Q: The target is a DUF4440 domain-containing protein from Burkholderiales: MPRPLNEQQAIHALYSRMHRAMVASDTRTLASMLTDDFCLVHMTGYDQPRSEWLAHIESGQMRYHNSVEEDVVVKVDGNKATLRGRNRVNADIWGARGIWPLQLDIDLTLHDGQWLMSGARASTY

The starting minibinder is: MSLLEQAKALQKAMEEVVKSGKKEGREEKMDEFFHELDKLNKEAKNDPDAKEVLQEIVLEFGAV

Predicted structure:
Amino acid sequence: MPRPLNEQQAIHALYSRMHRAMVASDTRTLASMLTDDFCLVHMTGYDQPRSEWLAHIESGQMRYHNSVEEDVVVKVDGNKATLRGRNRVNADIWGARGIWPLQLDIDLTLHDGQWLMSGARASTY
Amino acid sequence: MSLLEQAKALQKAMEEVVKSGKKEGREEKMDEFFHELDKLNKEAKNDPDAKEVLQEIVLEFGAV
């Protein structure tokens, strides 16, 4: 098992890579970071399936122009981890252009030496 | 119906579907709602009252 400091750095890097993939509309890279049963839960309780989220990015209905990281907190507990990330995201989302103060509370699990995101909850800060 | 009234009706419909807790057919309904959201956002560029409601919907259901 990697040391906890290496795990925190790896998980933080994964989060940064996720935002870069979002900005690049790189759904193949995004899919590689997620468990098959990954679900994104919105503030209203809408639990968006992984396939729907990726399809919306692929189709351009969600288009990220840039993302500026403001805060990341990582907690590791064995083969599980959590990350709270806060980015200001400049995006067009279903026809609305804006800068969104996006908080993601991400659950992660370790699979064959690789951290994967198993779920996330979206909110604003 | 005005753009503001359409935006409010969309918001109510989306909230009702999620709050119902019923998942059968929900993905299809939400897809229809998101496409309506896109349409209204494009139509409301010069309607600040409708835009405010539409921005609330984006924050509530789609801002990721």
């Amino acid at each position: 098992m990697p040391r906890p400091l290496n795990e925190q750095q790896a998980i933080h890097a994964l989060y940064s890579r996720m935002h870069r993939a979002m900005v690049a509309s790189d759904t193949r890279t995004l899919a590689s970071m997620l468990t098959d049963d990954f679900c994104l839960v919105h503030m209203t309780g809408y639990d968006q399936p992984r396939s729907e989220w990726l399809a919306h990015i692929e189709s351009g209905q969600m288009r990220y122009h840039n993302s500026v990281e403001e805060d990341v907190v990582v907690k590791v507990d064995g083969n599980k981890a959590t990350l709270r990330g806060r980015n200001r995201v400049n995006a067009d989302i279903w026809g609305a252009r804006g800068i969104w103060p996006l908080q993601l509370d991400i659950d992660l699990t370790l699979h064959d030496g690789q951290w994967l995101m198993s779920g996330a909850r979206a909110s604003t800060y | 119906m005005s753009l503001l009234e359409q935006a409010k009706a969309l918001q109510k419909a989306m909230e009702e579907v999620v709050k119902s807790g019923k998942k059968e057919g929900r993905e299809e309904k939400m897809d229809e709602f998101f496409h309506e959201l896109d349409k209204l956002n494009k139509e409301a560029k010069n309607d600040p009252d409708a835009k405010e409601v539409l921005q609330e919907i984006v924050l509530e259901f789609g801002a990721v």

All structures and binding effects here are computed, not measured.

Does the F34Y/F61Y mutant represent an improvement in binding to the target?

A: Yes, a predicted improvement. In the binder's second helix, Y34 lies against the target's Y46, H56 and W94, as F34 did. In the third helix, Y61 still touches target T44 and adds Y46, but loses a backbone hydrogen bond to H42. Both swaps keep a ring and add a hydroxyl, and this mutant cannot separate their effects. It becomes the parent sequence.

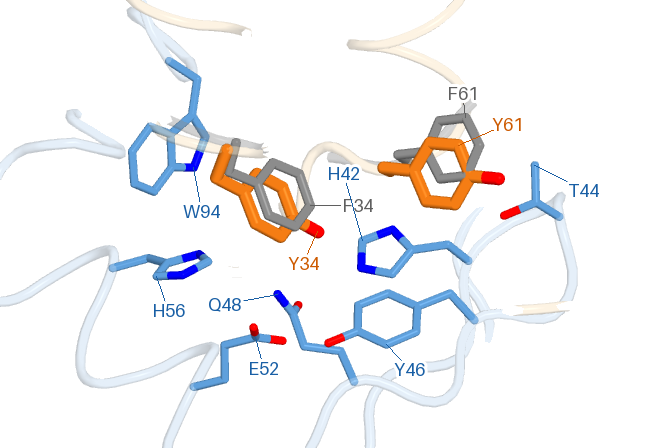
F34Y/F61Y near target T44, Y46, H56 and W94, with old side chains gray, new ones orange and target residues blue. Dashes in these pictures mark polar contacts in a single prediction; the text follows the consensus of the predictions, so the two can differ.

Q: What's the binding verdict on Q55M?

A: Indifferent: no real change is predicted. Q55, in the third helix, only grazes the target's W100, while methionine rests against it. Although that nonpolar chain suits a tryptophan, the extra contact brings no evident benefit, and Q55 stays.

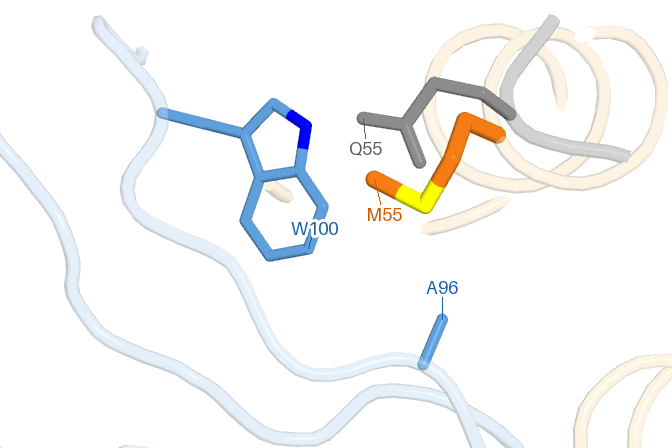
Q55M beside target A96 and W100.

Q: Will Y61Q let the binder engage the target more strongly?

A: Yes, more strongly, in the model. Glutamine gives up the ring's contact with target Y46, but hydrogen-bonds to T44 and restores the backbone bond to H42. Next door, binder E60 trades its earlier bond to T44 for a backbone-to-backbone bond with target M43. A slim polar side chain seems to fit this stretch better than a ring. Y61Q joins the parent sequence.

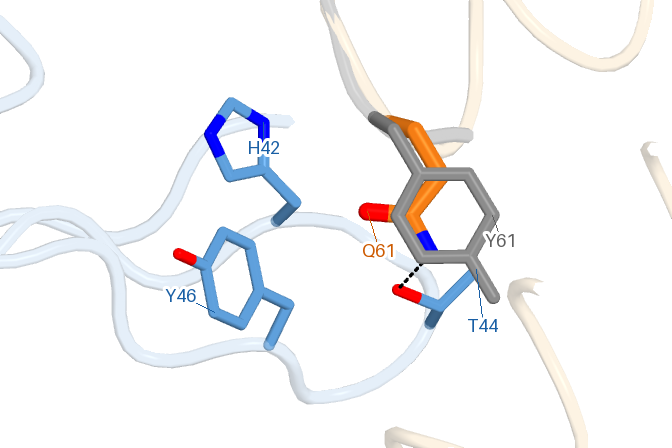
Y61Q beside target H42, T44 and Y46.

Q: Is the Y34F mutant worse at binding the target than the parent sequence?

A: Yes, it is predicted to be worse. Phenylalanine keeps the target's H56 and W94 and even regains Y46, but the binder's tail slips, with A63 leaving target W100 and V64 leaving L40. The hydroxyl therefore appears useful, although no hydrogen bond to the target explains why. Y34 stays.

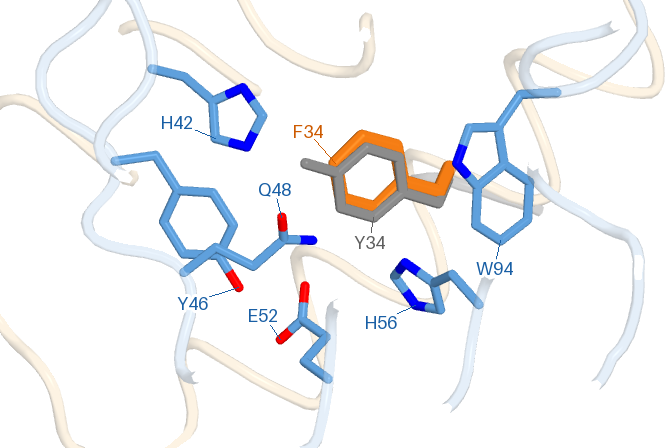
Y34F among target Y46, H56 and W94.

Q: What's the likely effect of M30L/Y34D?

A: Likely a large loss in binding, with no reliable bound arrangement emerging. In the parent sequence, M30 of the second helix leans on target Y46, and Y34 covers H56 and W94. Leucine has less reach, and aspartate puts a short, charged group where a ring was. Either could be responsible, and neither is kept.

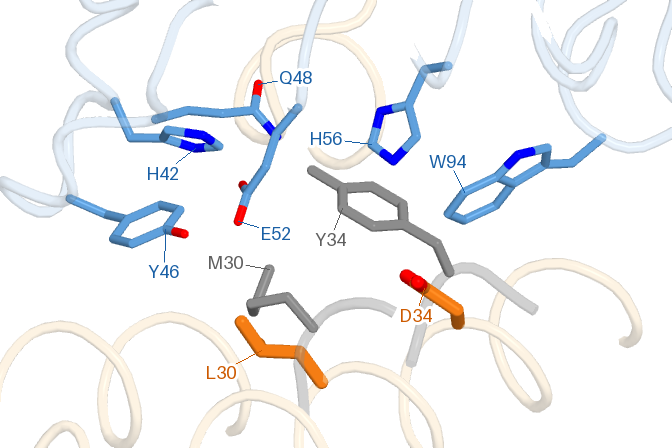
M30L/Y34D near target Y46, H56 and W94.

Q: Is binding better after Q61F, or not?

A: Not better; it is computed to be far worse. The ring touches target T44 and Y46, but glutamine's hydrogen bonds to T44 and H42 vanish. Binder E60 loses its backbone pairing with M43, and the tail lets go of the target's W100 and L40. A few new contacts apparently cannot replace that network, so Q61 remains.

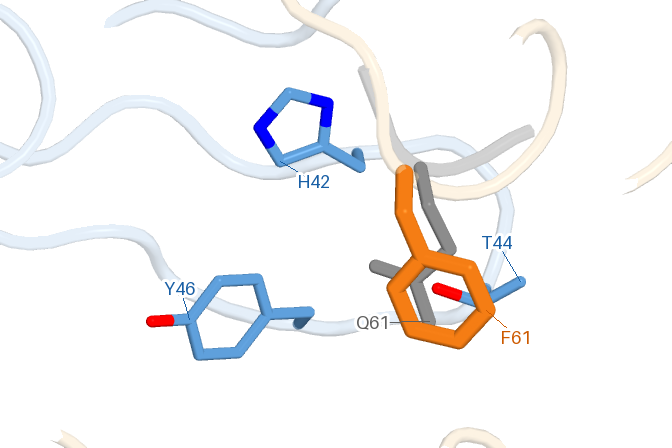
Q61F beside target H42, T44 and Y46.

Q: Does Y34K improve binding to the target?

A: No, a large predicted regression. Lysine still reaches the target's H56 and W94 and adds a salt bridge to E52, while binder V64 loses a backbone bond to target Y64. The charge pair probably cannot make up for losing a broad, flat ring between two aromatic neighbors. The swap is dropped.

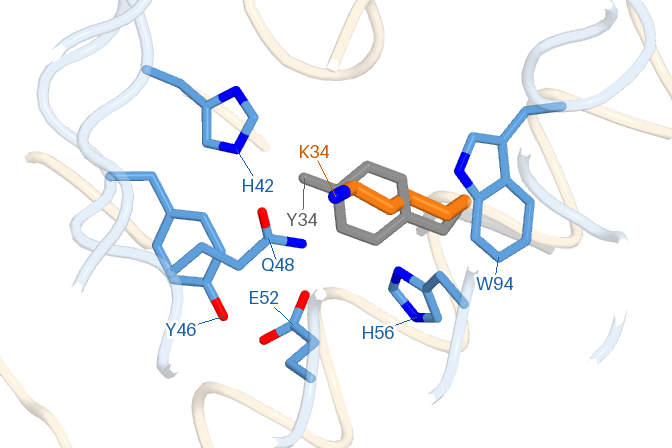
Y34K near target E52, H56 and W94.

Q: What's the verdict on E27I/K42Y?

A: Unfavorable: much weaker predicted binding. Both sit in the binder's second helix. I27 keeps E27's contact with target P49 and removes a negative charge near E52, which might seem helpful. K42 only brushes target G95, and Y42 finds no lasting partner. Binder Q55 also loses its light contact with W100. These small shifts don't explain the loss, and neither swap is kept.

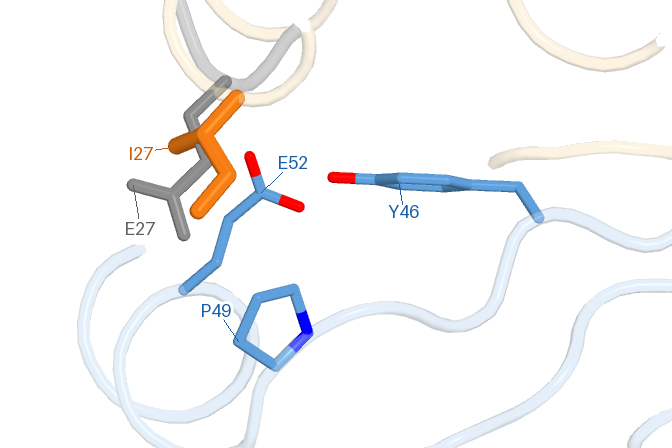
E27I near target Y46, P49 and E52.

Q: Will E60K make the binder hold the target more strongly?

A: No, about as strongly, by prediction. This third-helix residue shifts its packing from target T44 to M43 but keeps its backbone hydrogen bonds to both. Those bonds need no particular side chain, which may be why reversing the charge is tolerated. The parent sequence keeps E60.

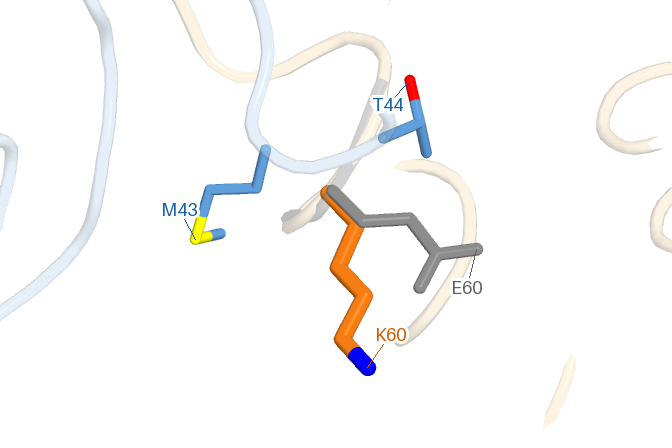
E60K beside target M43 and T44.

Q: Is the E27D mutant a worse binder than the parent sequence?

A: Yes, far worse in the prediction, which finds no trustworthy complex. Aspartate keeps the negative charge that lies near target E52 but is one carbon shorter. It may lose glutamate's contact with P49, and it is less suited to a helix, though both explanations are inferences. E27 stays.

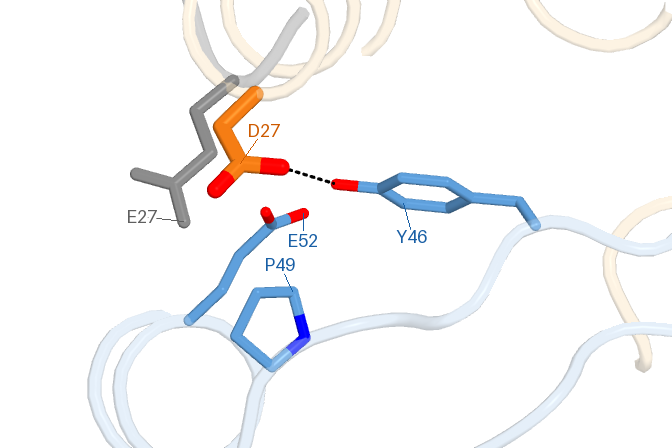
E27D near target Y46, P49 and E52.

Q: What effect is Q61L likely to have?

A: Likely a loss in binding. Leucine lies against target H42 and keeps the backbone bond to it, but cannot make glutamine's side-chain hydrogen bond to T44. New contacts from binder M14, V18 and Y34 don't compensate. Tyrosine, phenylalanine and leucine all trail glutamine here, suggesting that its amide matters, and Q61 is retained.

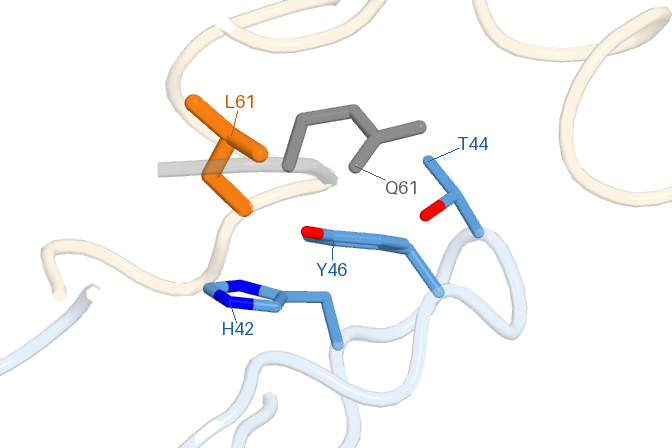
Q61L beside target H42, T44 and Y46.

Q: Is binding any better after K29I?

A: Not better; it is predicted to be essentially unchanged. Neither residue holds a contact with the target from this spot in the second helix. Elsewhere, binder M14 and V17 gain contacts while H35, Q55 and E60 lose some, to no net effect. K29 stays.

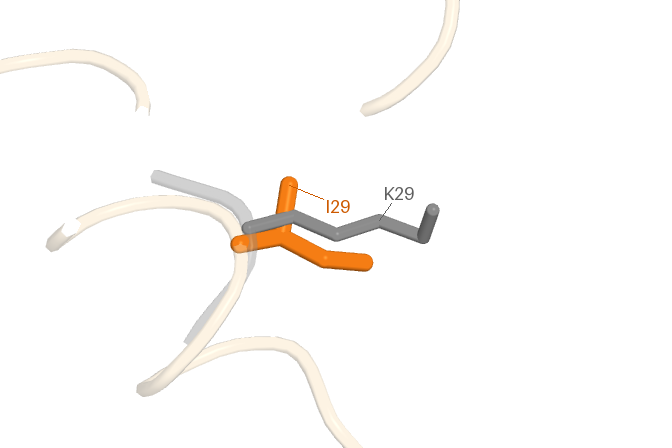
K29I, with no target residue close enough to draw.

Q: Does V64F represent an improvement?

A: No; modelled binding is neither better nor worse. The binder's terminal valine touches the target's L40, W53 and A122 and makes a backbone bond to target Y64. Phenylalanine keeps L40 and exchanges the rest for L102. This greasy patch seems to accept either nonpolar residue, and V64 is left in place.

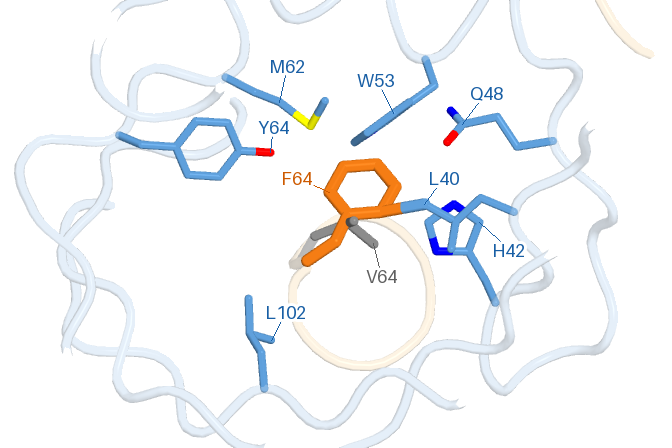
V64F near target L40, W53, Y64 and L102.

Q: What's the binding verdict on E27A/Y34R?

A: Unfavorable: binding is expected to be much weaker. Alanine loses the contact with target P49 and only skims Y46 and E52. Arginine touches H56 and W94 and forms a salt bridge with E52, as lysine did. The blame can't be divided, but again that bridge comes with a poor result. Both swaps are discarded.

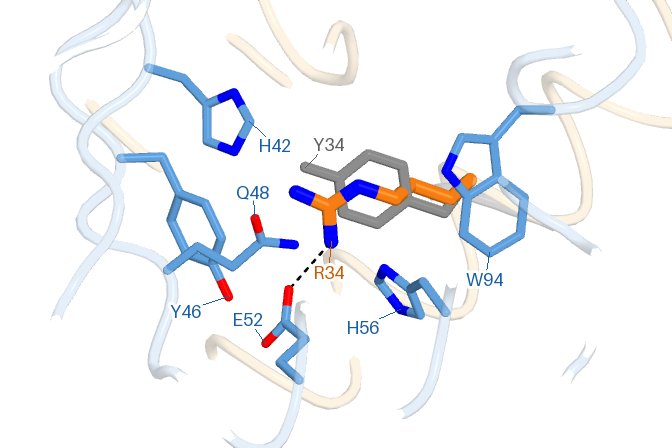
Y34R near target E52, H56 and W94.

Q: Will V18T let the binder engage more strongly?

A: No, less strongly, according to the model. From the first helix, V18 rests on the target's G45 and Y46, whereas threonine keeps only Y46. The two are similar in size, so putting a hydroxyl in place of a methyl probably spoils a nonpolar fit. V18 stays.

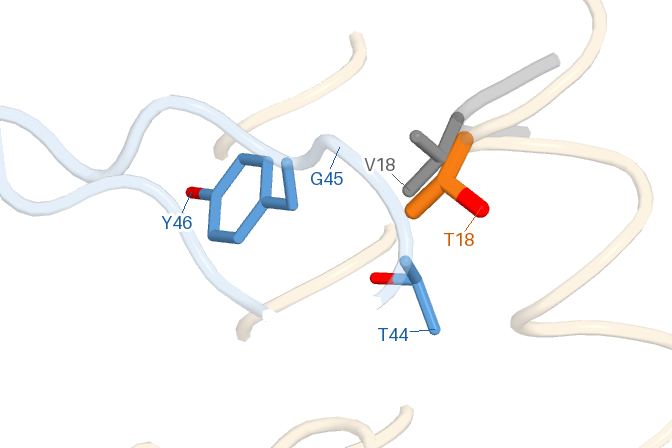
V18T beside target T44, G45 and Y46.

Q: Is Y34F/H35K worse than the parent sequence?

A: Yes, it is predicted to be far worse. F34 holds target W94 but loses H56, and K35 hardly reaches W94, which histidine lay against. Binder A63 also leaves W100. Since Y34F alone costs less, H35K probably adds to the damage, at least in this pairing. Neither is carried forward.

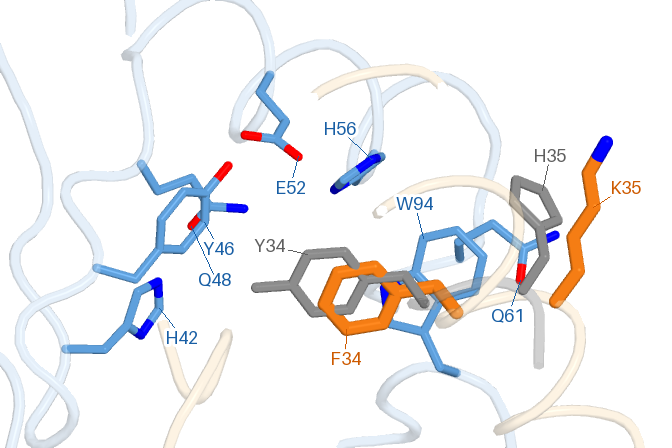
Y34F/H35K near target H56 and W94.

Q: What's the likely effect of N41V/G62L?

A: Likely a large loss. In the second helix, N41 hydrogen-bonds to the backbone of target W94 and touches G95 and A96; valine keeps only the G95 contact. In the third helix, leucine reaches W94 where glycine barely met the target. Despite some new contacts, binder D38 loses its bond to G95 and K23 its salt bridge to D47. Lost polar anchoring or added bulk could be the cause, and both swaps are dropped.

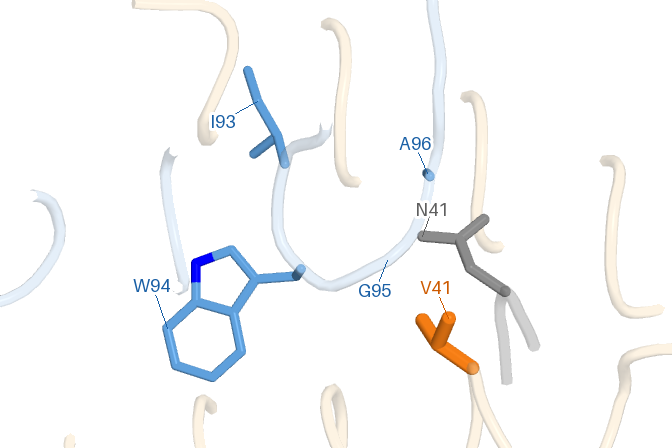
N41V beside target W94, G95 and A96.

Q: Is binding better after N41D, or not?

A: Not better; it is predicted to be far worse, with no dependable docking. Aspartate has nearly asparagine's shape, but is charged and cannot donate a side-chain hydrogen bond. That suggests N41 serves as a donor to the backbone of target W94, which would also fit the valine result. N41 stays.

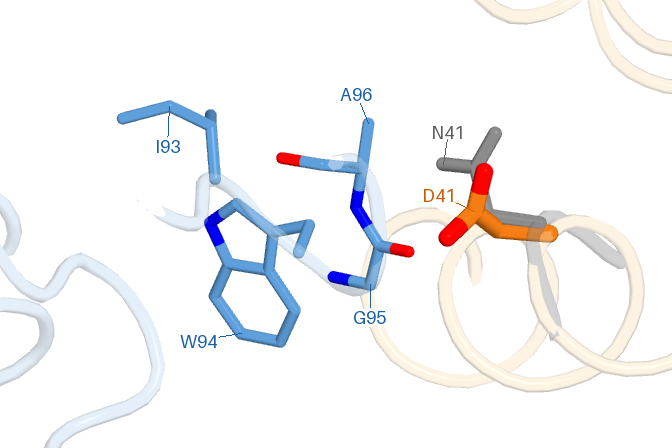
N41D laid onto the parent sequence's pose, beside target W94, G95 and A96.

Q: Does the Q11R mutant improve binding to the target?

A: Yes, a predicted improvement. Neither glutamine nor arginine keeps a contact with the target from this first-helix position. Further along that helix, M14 gains target T44 and Y46, and V18 gains T44, while binder H35 and E60 lose packing on W94 and T44, respectively. The effect may be indirect, but similar M14 contacts appear with K29I without benefit, so the contacts don't settle the cause. Q11R is kept.

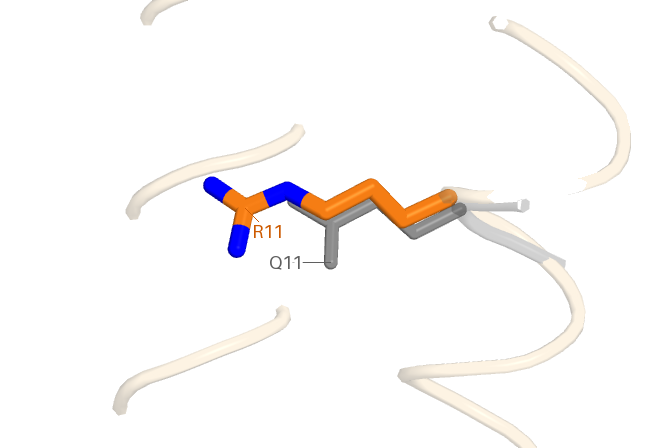
Q11R, with no target residue close enough to draw.

Q: Which design is best overall?

A: The one carrying Q11R/F34Y/F61Q relative to the start. It is predicted to bind far better than the starting design, with a confidently modelled interface.

Its sequence is: MSLLEQAKALRKAMEEVVKSGKKEGREEKMDEFYHELDKLNKEAKNDPDAKEVLQEIVLEQGAV

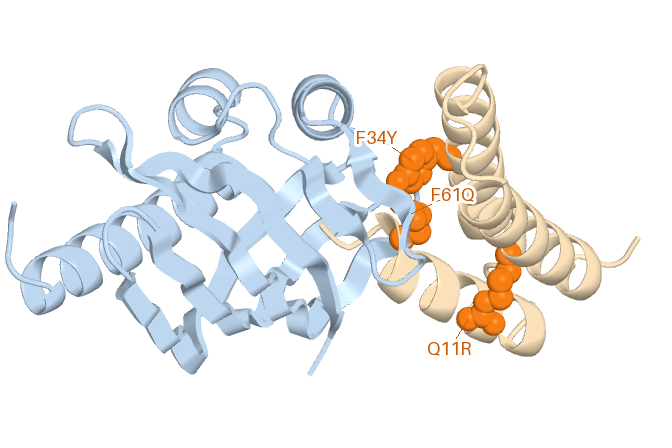
The final complex, with the target pale blue, the binder pale orange and side chains that differ from the start as orange spheres.

Q: What does this target want from a binder?

A: The predictions favor nonpolar cover for the target's T44 to Y46, supplied by binder M14, V18 and M30, with positive K23 and R26 pairing with target D47. Around target W94, they favor tyrosine at binder position 34, packing from L37, and hydrogen bonds from D38 and the neutral amide of N41 to the target's backbone.

Along target H42 to T44, they favor glutamine at binder position 61 and backbone pairing from position 60, where either charge is tolerated. Binder V58, L59, A63 and V64 add nonpolar contacts across the target's I93, W100, L40 and L102. Glutamate at binder position 27 and arginine at 11 are also preferred, for less clear reasons.

In the binder, the predictions argue against a charge or a missing hydroxyl at 34, rings or leucine at 61, threonine at 18, and aspartate at 27 or 41. Extra hydrophobicity at 29, 55 or 64 brings no predicted gain.